# Tuning a minibinder against a DUF503 protein

The target is a DUF503 domain-containing protein from Actinomycetota.

Target sequence: MRHRPLRLPGSQGRGRDRDLRRARDPTDVGHLHVALRLPACHSLKEKRALIKPILDGARRRYQVAAAEVGYQDKWQRAELGFAAVAGSARHVTDVLQSVERFVWSFPEVEVLETSSGFVDA

Starting binder: SAEELDREILANAEKHADLGDEARVLMKKIKAAGGSENLEELKAEYKKVKAQMREVRREYMRAKAERNAL

Structure prediction before any mutation:
Amino acid sequence: MRHRPLRLPGSQGRGRDRDLRRARDPTDVGHLHVALRLPACHSLKEKRALIKPILDGARRRYQVAAAEVGYQDKWQRAELGFAAVAGSARHVTDVLQSVERFVWSFPEVEVLETSSGFVDA
Amino acid sequence: SAEELDREILANAEKHADLGDEARVLMKKIKAAGGSENLEELKAEYKKVKAQMREVRREYMRAKAERNAL
Repeated sequence: MRHRPLRLPGSQGRGRDRDLRRARDPTDVGHLHVALRLPACHSLKEKRALIKPILDGARRRYQVAAAEVGYQDKWQRAELGFAAVAGSARHVTDVLQSVERFVWSFPEVEVLETSSGFVDA
Repeated sequence: SAEELDREILANAEKHADLGDEARVLMKKIKAAGGSENLEELKAEYKKVKAQMREVRREYMRAKAERNAL
């Protein structure tokens, strides 16, 4: 997990100032979980067709990791997980907010709950 | 016609996205409220927006099904 502060190590480390350092911190990792209902879904095949564009779209547009992480055996429920890595906590927050908005934009699904946070390194 | 259905589908998707932005912001305010005096007002507004979203979703799904049958 930790590398030595990146060690900030200074060796190299003191070749950067604080503004640039913020932009390059790889420890800024965030996650977002979204619980969904799919009220018109009547098969696992239909469920896959509904959630695939959401997962693929999030990956493509926002460069996040994305997966279905729960309710894989239910037609009308899904849990989606997303993870973002960026050079600052603000950027991670902005990306995950964009992903959340993107998910909320799909009429085929109903957002039941969301949860987000940073991974403590 | 197919063109009219395509326009209807797009319009409902846009309206749903706008309501979704509103609902998303309300959900965040509710989570942050921590027992504030306006929490019940926020919850009532959230339920109202979610009901509007369900109506828009139903119209979107109807138009999409009709379009797919063409």

None of these binders has been made or assayed, so every structure and binding effect here is a prediction.

## 1. K28Q

Binder Lys28, on helix 1, only grazes target Gln97 and Glu100. The mutant is a better predicted binder and becomes the parent sequence, the basis for further substitutions. Gln28 merely brushes Glu100, so the contacts do not explain the gain.

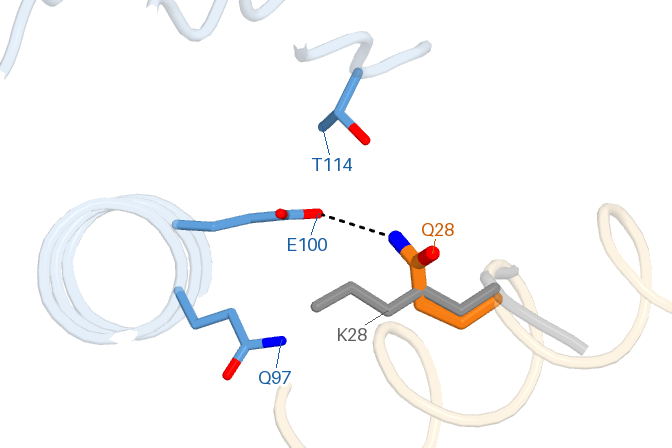
K28Q (old side chain gray, new orange) beside target Gln97, Glu100 and Thr114 (blue). These views use one predicted model apiece and draw its polar contacts as dashes; the description keeps to bonds found in a majority of the models.

## 2. A23L, R24N, E66K

On binder helix 1, Ala23 rests on target Trp104, and Arg24 lies against target Glu100, Arg101 and Trp104. Binder Glu66, on helix 2, has no lasting contact. This is a much poorer predicted binder, and the parent sequence stays. No reliable bound arrangement emerges. Leucine may crowd the tryptophan, or asparagine may cover too little of it.

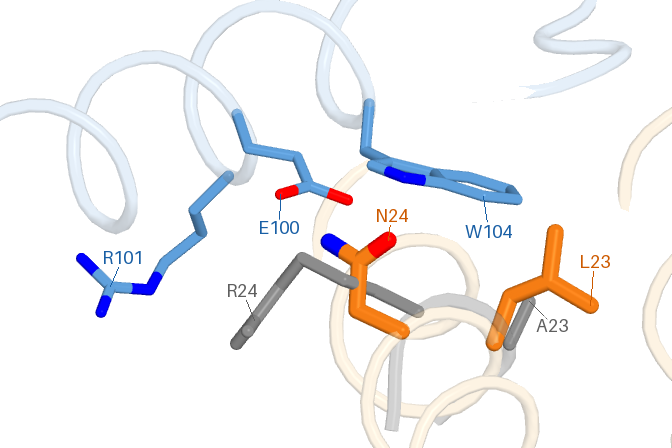
A23L and R24N, overlaid on the parent's pose, near target Glu100, Arg101 and Trp104.

## 3. A23G, R24F

Binder Ala23 and Arg24, both touching target Trp104, change again. The result is a far poorer predicted binder and is dropped. It cannot be placed confidently on the target, so neither substitution can be blamed individually.

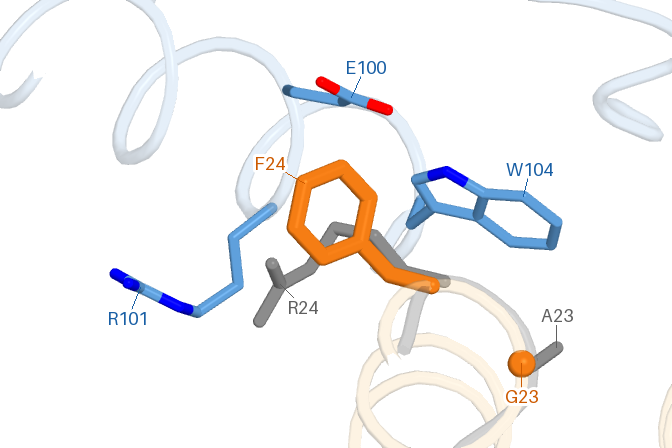
A23G and R24F, overlaid on the parent's pose, near target Glu100, Arg101 and Trp104.

## 4. Q28E, K31R, Y46R

Binder Gln28 brushes target Glu100, while binder Lys31 hydrogen-bonds to target Thr114, including its backbone. On binder helix 2, Tyr46 skims target Trp104 and Val111. A much poorer predicted binder results, leaving the parent sequence in place.

None of the new residues holds a contact, and the binder shifts, breaking its Asp21 salt bridge to target Arg101. Losing the Thr114 bonds may contribute, as may repulsion between the new glutamate and Glu100.

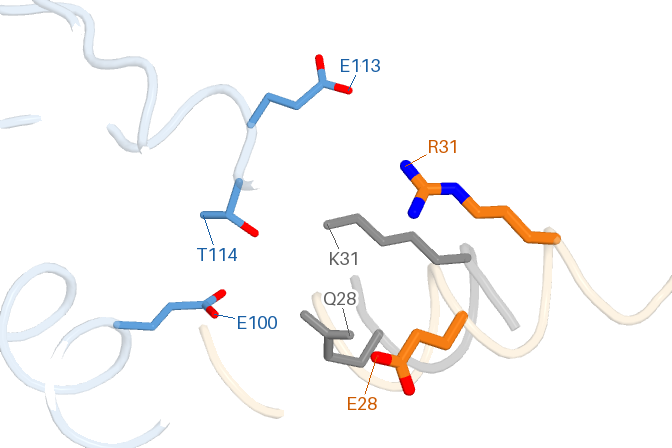
Q28E and K31R with target Glu100, Glu113 and Thr114.

## 5. Q28E, K31R, K50P

The substitutions facing target Glu100 and Thr114 recur alongside one on helix 2. There, binder Lys50 lies against target Trp104, forms a salt bridge with Glu110 and hydrogen-bonds to the Val111 backbone. This mutant is also a far poorer predicted binder and is discarded. It has no dependable pose. Proline cannot supply lysine's bonds and probably distorts the helix, though its effect is not isolated.

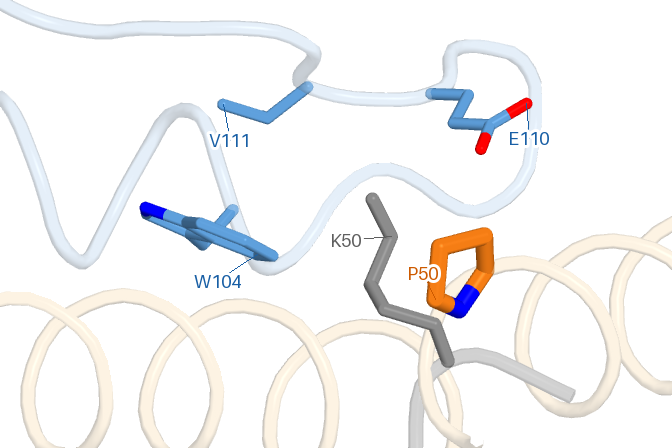
K50P, overlaid on the parent's pose, near target Trp104, Glu110 and Val111.

## 6. H16I, R24L

Binder His16, on helix 1, touches target Pro107, and binder Arg24 sits close to the like charge of target Arg101. The pair gives a much poorer predicted binder and is not kept. Both new residues retain the old packing partners, but binder Met27 leaves target Trp104 and binder Lys31 releases target Thr114. Those losses may outweigh any relief from repulsion.

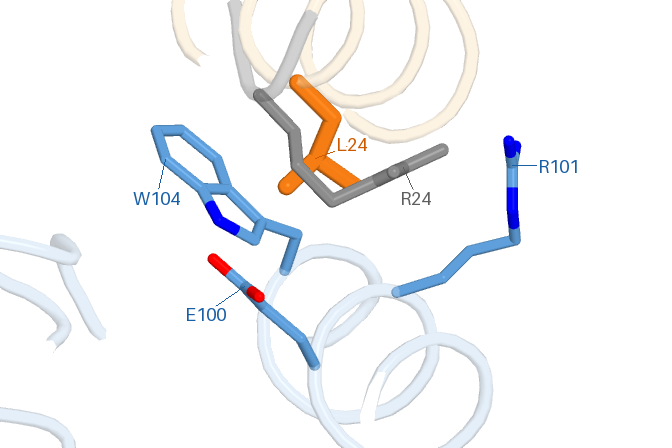
R24L with target Glu100, Arg101 and Trp104.

## 7. G20A, K31N, K50R

Binder Gly20 grazes target Trp104, binder Lys31 bonds to target Thr114, and binder Lys50 engages target Trp104, Glu110 and Val111. Predicted binding is about unchanged, so the parent sequence stands.

Ala20 now nestles against Trp104, Arg50 preserves the salt bridge and backbone bond, and Asn31 scarcely reaches Thr114. Packing by the added methyl group may offset the lost hydrogen bonds.

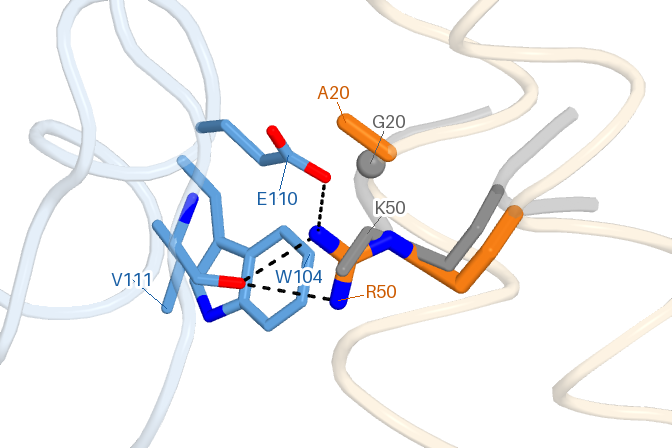
G20A and K50R with target Trp104, Glu110 and Val111.

## 8. K31Q, R57H

Binder Lys31 holds target Thr114. On binder helix 2, Arg57 hydrogen-bonds to the backbone of target Pro107 and Val109 and leans on Pro107 and Glu110. Replacing both makes a far poorer predicted binder, which is set aside. No trustworthy pose is found. Histidine is shorter than arginine and mostly neutral, so it plausibly fails to grip that loop, although K31Q may contribute.

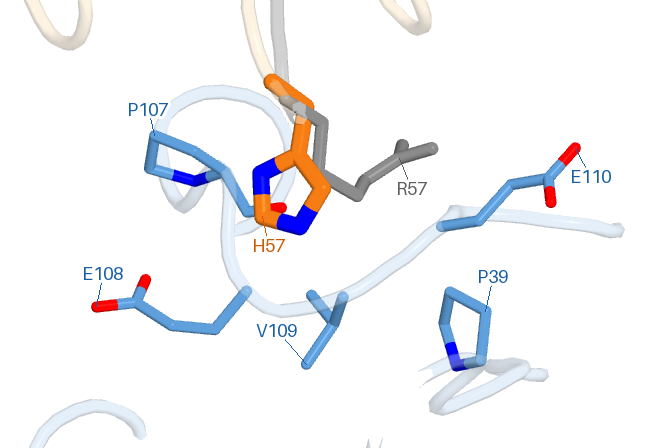
R57H, overlaid on the parent's pose, near target Pro39, Pro107, Val109 and Glu110.

## 9. H16Y, D21W, M61N

Binder His16 touches target Pro107, binder Asp21 pairs with target Arg101, and binder Met61 rests against target Glu108. The parent sequence survives, since this is a much poorer predicted binder.

Tyr16 adds contact with target Trp104, and Trp21 lies on target Gln97 and Arg101, but the salt bridge is gone and Asn61 holds nothing. The added aromatic surface apparently cannot repay those losses.

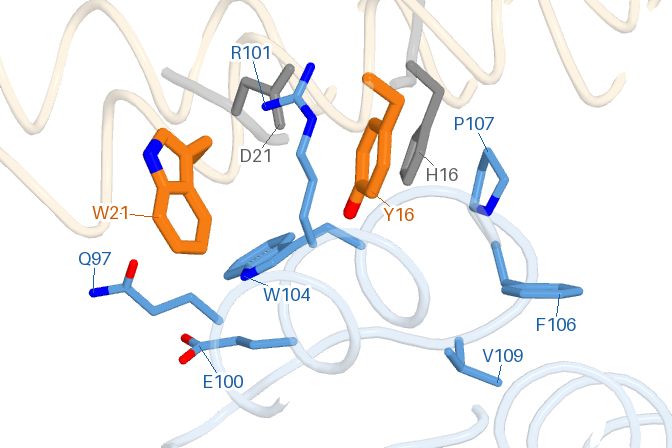
H16Y and D21W with target Gln97, Arg101, Trp104 and Pro107.

## 10. K64R

Binder Lys64, late in helix 2, forms a salt bridge with target Glu108. The mutant is a comparable predicted binder and is not adopted. Arg64 hardly meets Glu108, suggesting that this peripheral bridge contributes little.

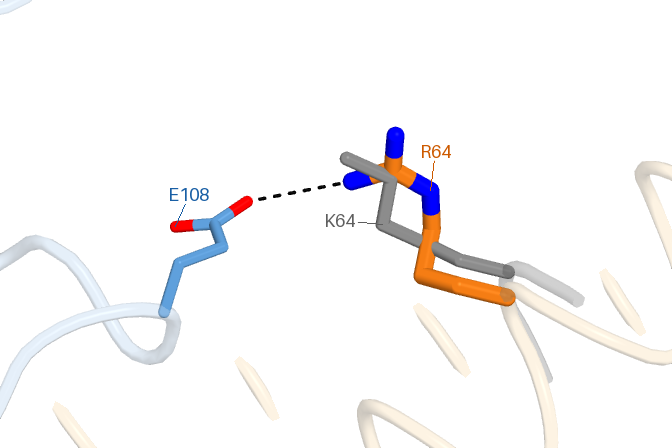
K64R with target Glu108.

## 11. H16F, R24F

Binder His16 contacts target Pro107, and binder Arg24 covers target Glu100, Arg101 and Trp104. The two phenylalanines make a better predicted binder, and both enter the parent sequence.

Phe16 spreads across target Ser105, Phe106 and Pro107. Phe24 keeps arginine's partners, adds target Gln97 and removes the positive charge beside Arg101. Broader nonpolar packing probably helps. Since R24F fared badly alongside A23G in mutant 3, its value may depend on its neighbors.

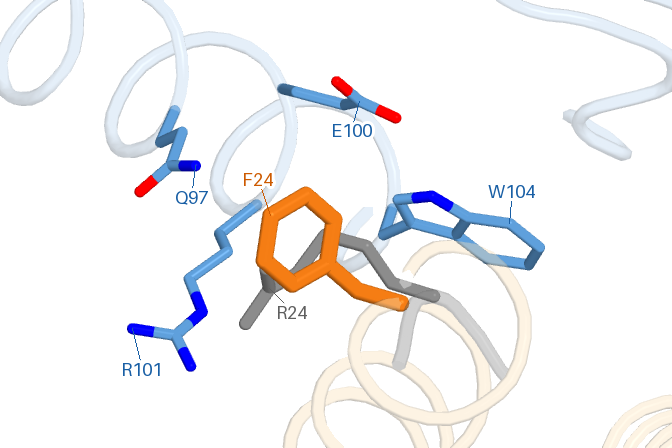
R24F with target Gln97, Glu100, Arg101 and Trp104.

## 12. F24S, K31H, M53Y

Binder Phe24 lies along the target helix, binder Lys31 bonds to target Thr114, and binder Met53 presses on target Trp104 from helix 2. This combination is a far poorer predicted binder and goes no further.

Ser24 loses target Gln97 and Glu100, His31 disengages, and binder Tyr60 leaves target Glu108. Tyr53 still meets Trp104 and binder Gln28 picks up target Gln97, but these seem too little to compensate.

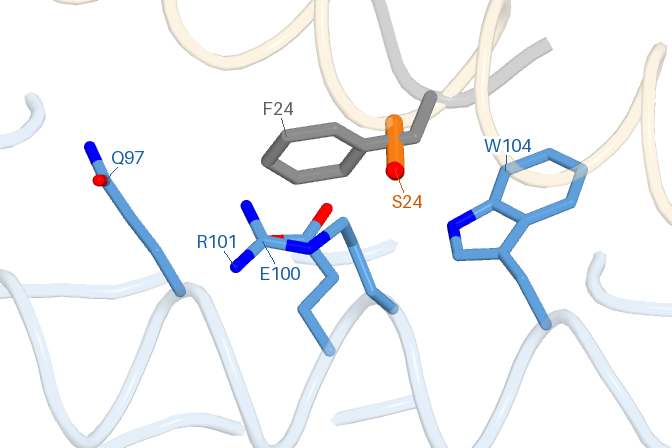
F24S with target Gln97, Glu100, Arg101 and Trp104.

## 13. E22Q, A23G, N68A

Binder Glu22 and Asn68 have no persistent target contact, while binder Ala23 sits on target Trp104. The mutant is a better predicted binder, and all three substitutions are carried forward.

Gln22 and Ala68 remain uninvolved, Gly23 only skims Trp104, and binder Arg57 gains contact with target Pro39. Removing a methyl group might let the helices settle differently, but the contacts give no clear explanation and no substitution is isolated.

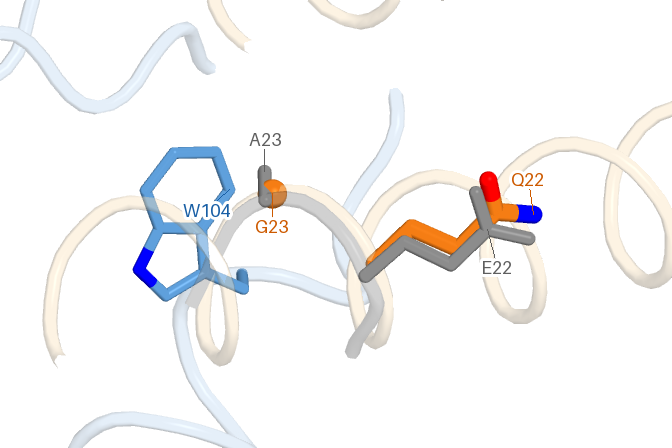
A23G and E22Q with target Trp104.

## 14. F16H

Binder Phe16, which covers target Ser105, Phe106 and Pro107, reverts to histidine. That alone yields a much poorer predicted binder, so phenylalanine stays.

His16 reaches only Pro107, and the pose moves. Binder Lys31 loses the target Thr114 backbone, and binder Lys50 loses target Glu110. The nonpolar ring seems to steady the whole interface. This may also explain mutant 3, which likewise combines His16 with Gly23 and Phe24.

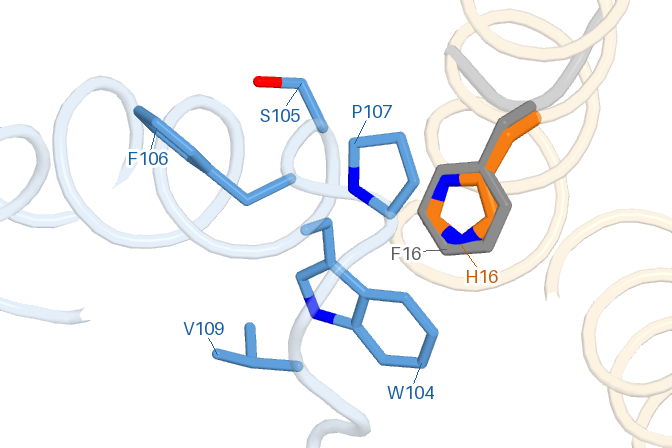
F16H with target Trp104, Ser105, Phe106 and Pro107.

## 15. E45Q, Y60W

On binder helix 2, Glu45 has no stable contact, whereas Tyr60 lies over target Pro107 and Glu108 and hydrogen-bonds to the latter. The mutant is rejected as a far poorer predicted binder. Its placement is uncertain. Y60W is the likelier cause, because tryptophan is bulkier and lacks tyrosine's hydroxyl, but E45Q cannot be excluded.

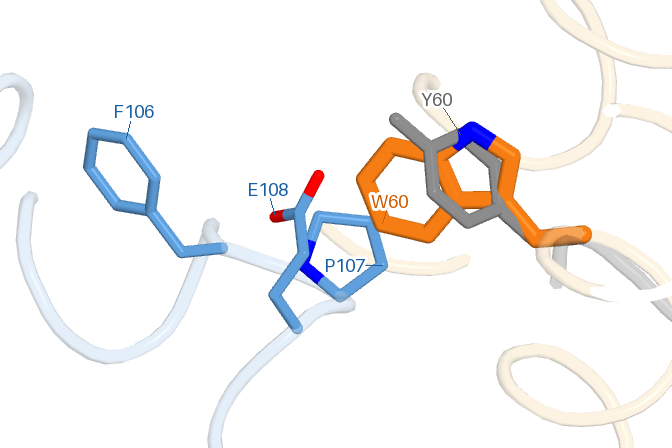
Y60W, overlaid on the parent's pose, near target Phe106, Pro107 and Glu108.

## 16. M53I

Binder Met53 presses against target Trp104. With isoleucine there, the design is a much poorer predicted binder, and methionine is retained. Ile53 scarcely reaches the ring, and binder Tyr60 loses its packing against target Glu108. A shorter, branched side chain probably cannot match methionine's flexible reach.

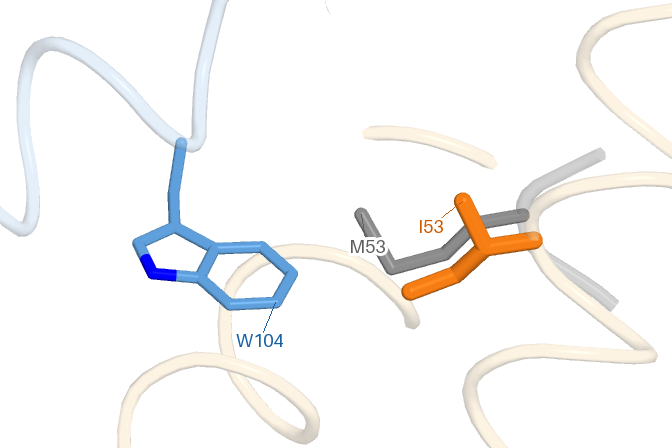
M53I with target Trp104.

## What the predictions favor

The best design is mutant 13, a far better predicted binder than the start, with a confidently modelled interface. It carries H16F, E22Q, A23G, R24F, K28Q and N68A.

Final binder: SAEELDREILANAEKFADLGDQGFVLMQKIKAAGGSENLEELKAEYKKVKAQMREVRREYMRAKAERAAL

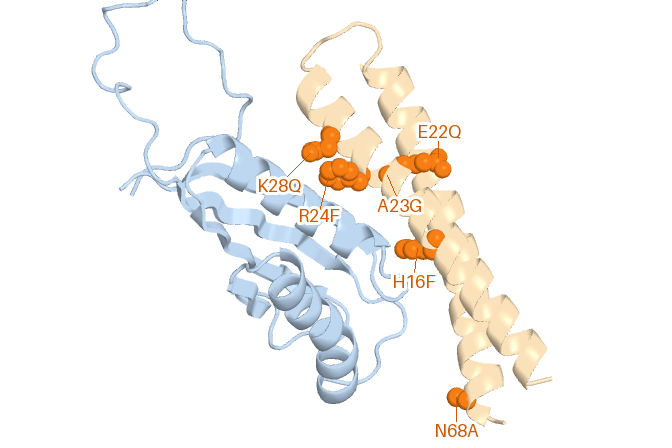
The final complex, with the target pale blue, the binder pale orange and substituted side chains as orange spheres.

The predictions favor surrounding target Trp104 with binder Phe24, Met27, Tyr46, Lys50 and a long, flexible Met53, while binder Phe16 covers the adjoining Pro107 loop. Phe16 and Met53 have the clearest support, from single substitutions.

Polar contacts frame this patch, though their evidence comes from combined substitutions. The favored binder offers an acid at 21 for target Arg101, lysine at 31 for target Thr114, and a long cation at 50 for target Glu110 and the Val111 backbone. Its Arg57 bonds to the loop backbone, and its Tyr60 and Met61 meet target Glu108. Binder position 64 appears more forgiving.

The predictions disfavor histidine at binder position 16 and isoleucine at 53. Less directly, they argue against proline at 50, small polar residues at 24, and trading salt bridges or hydrogen bonds for bulk.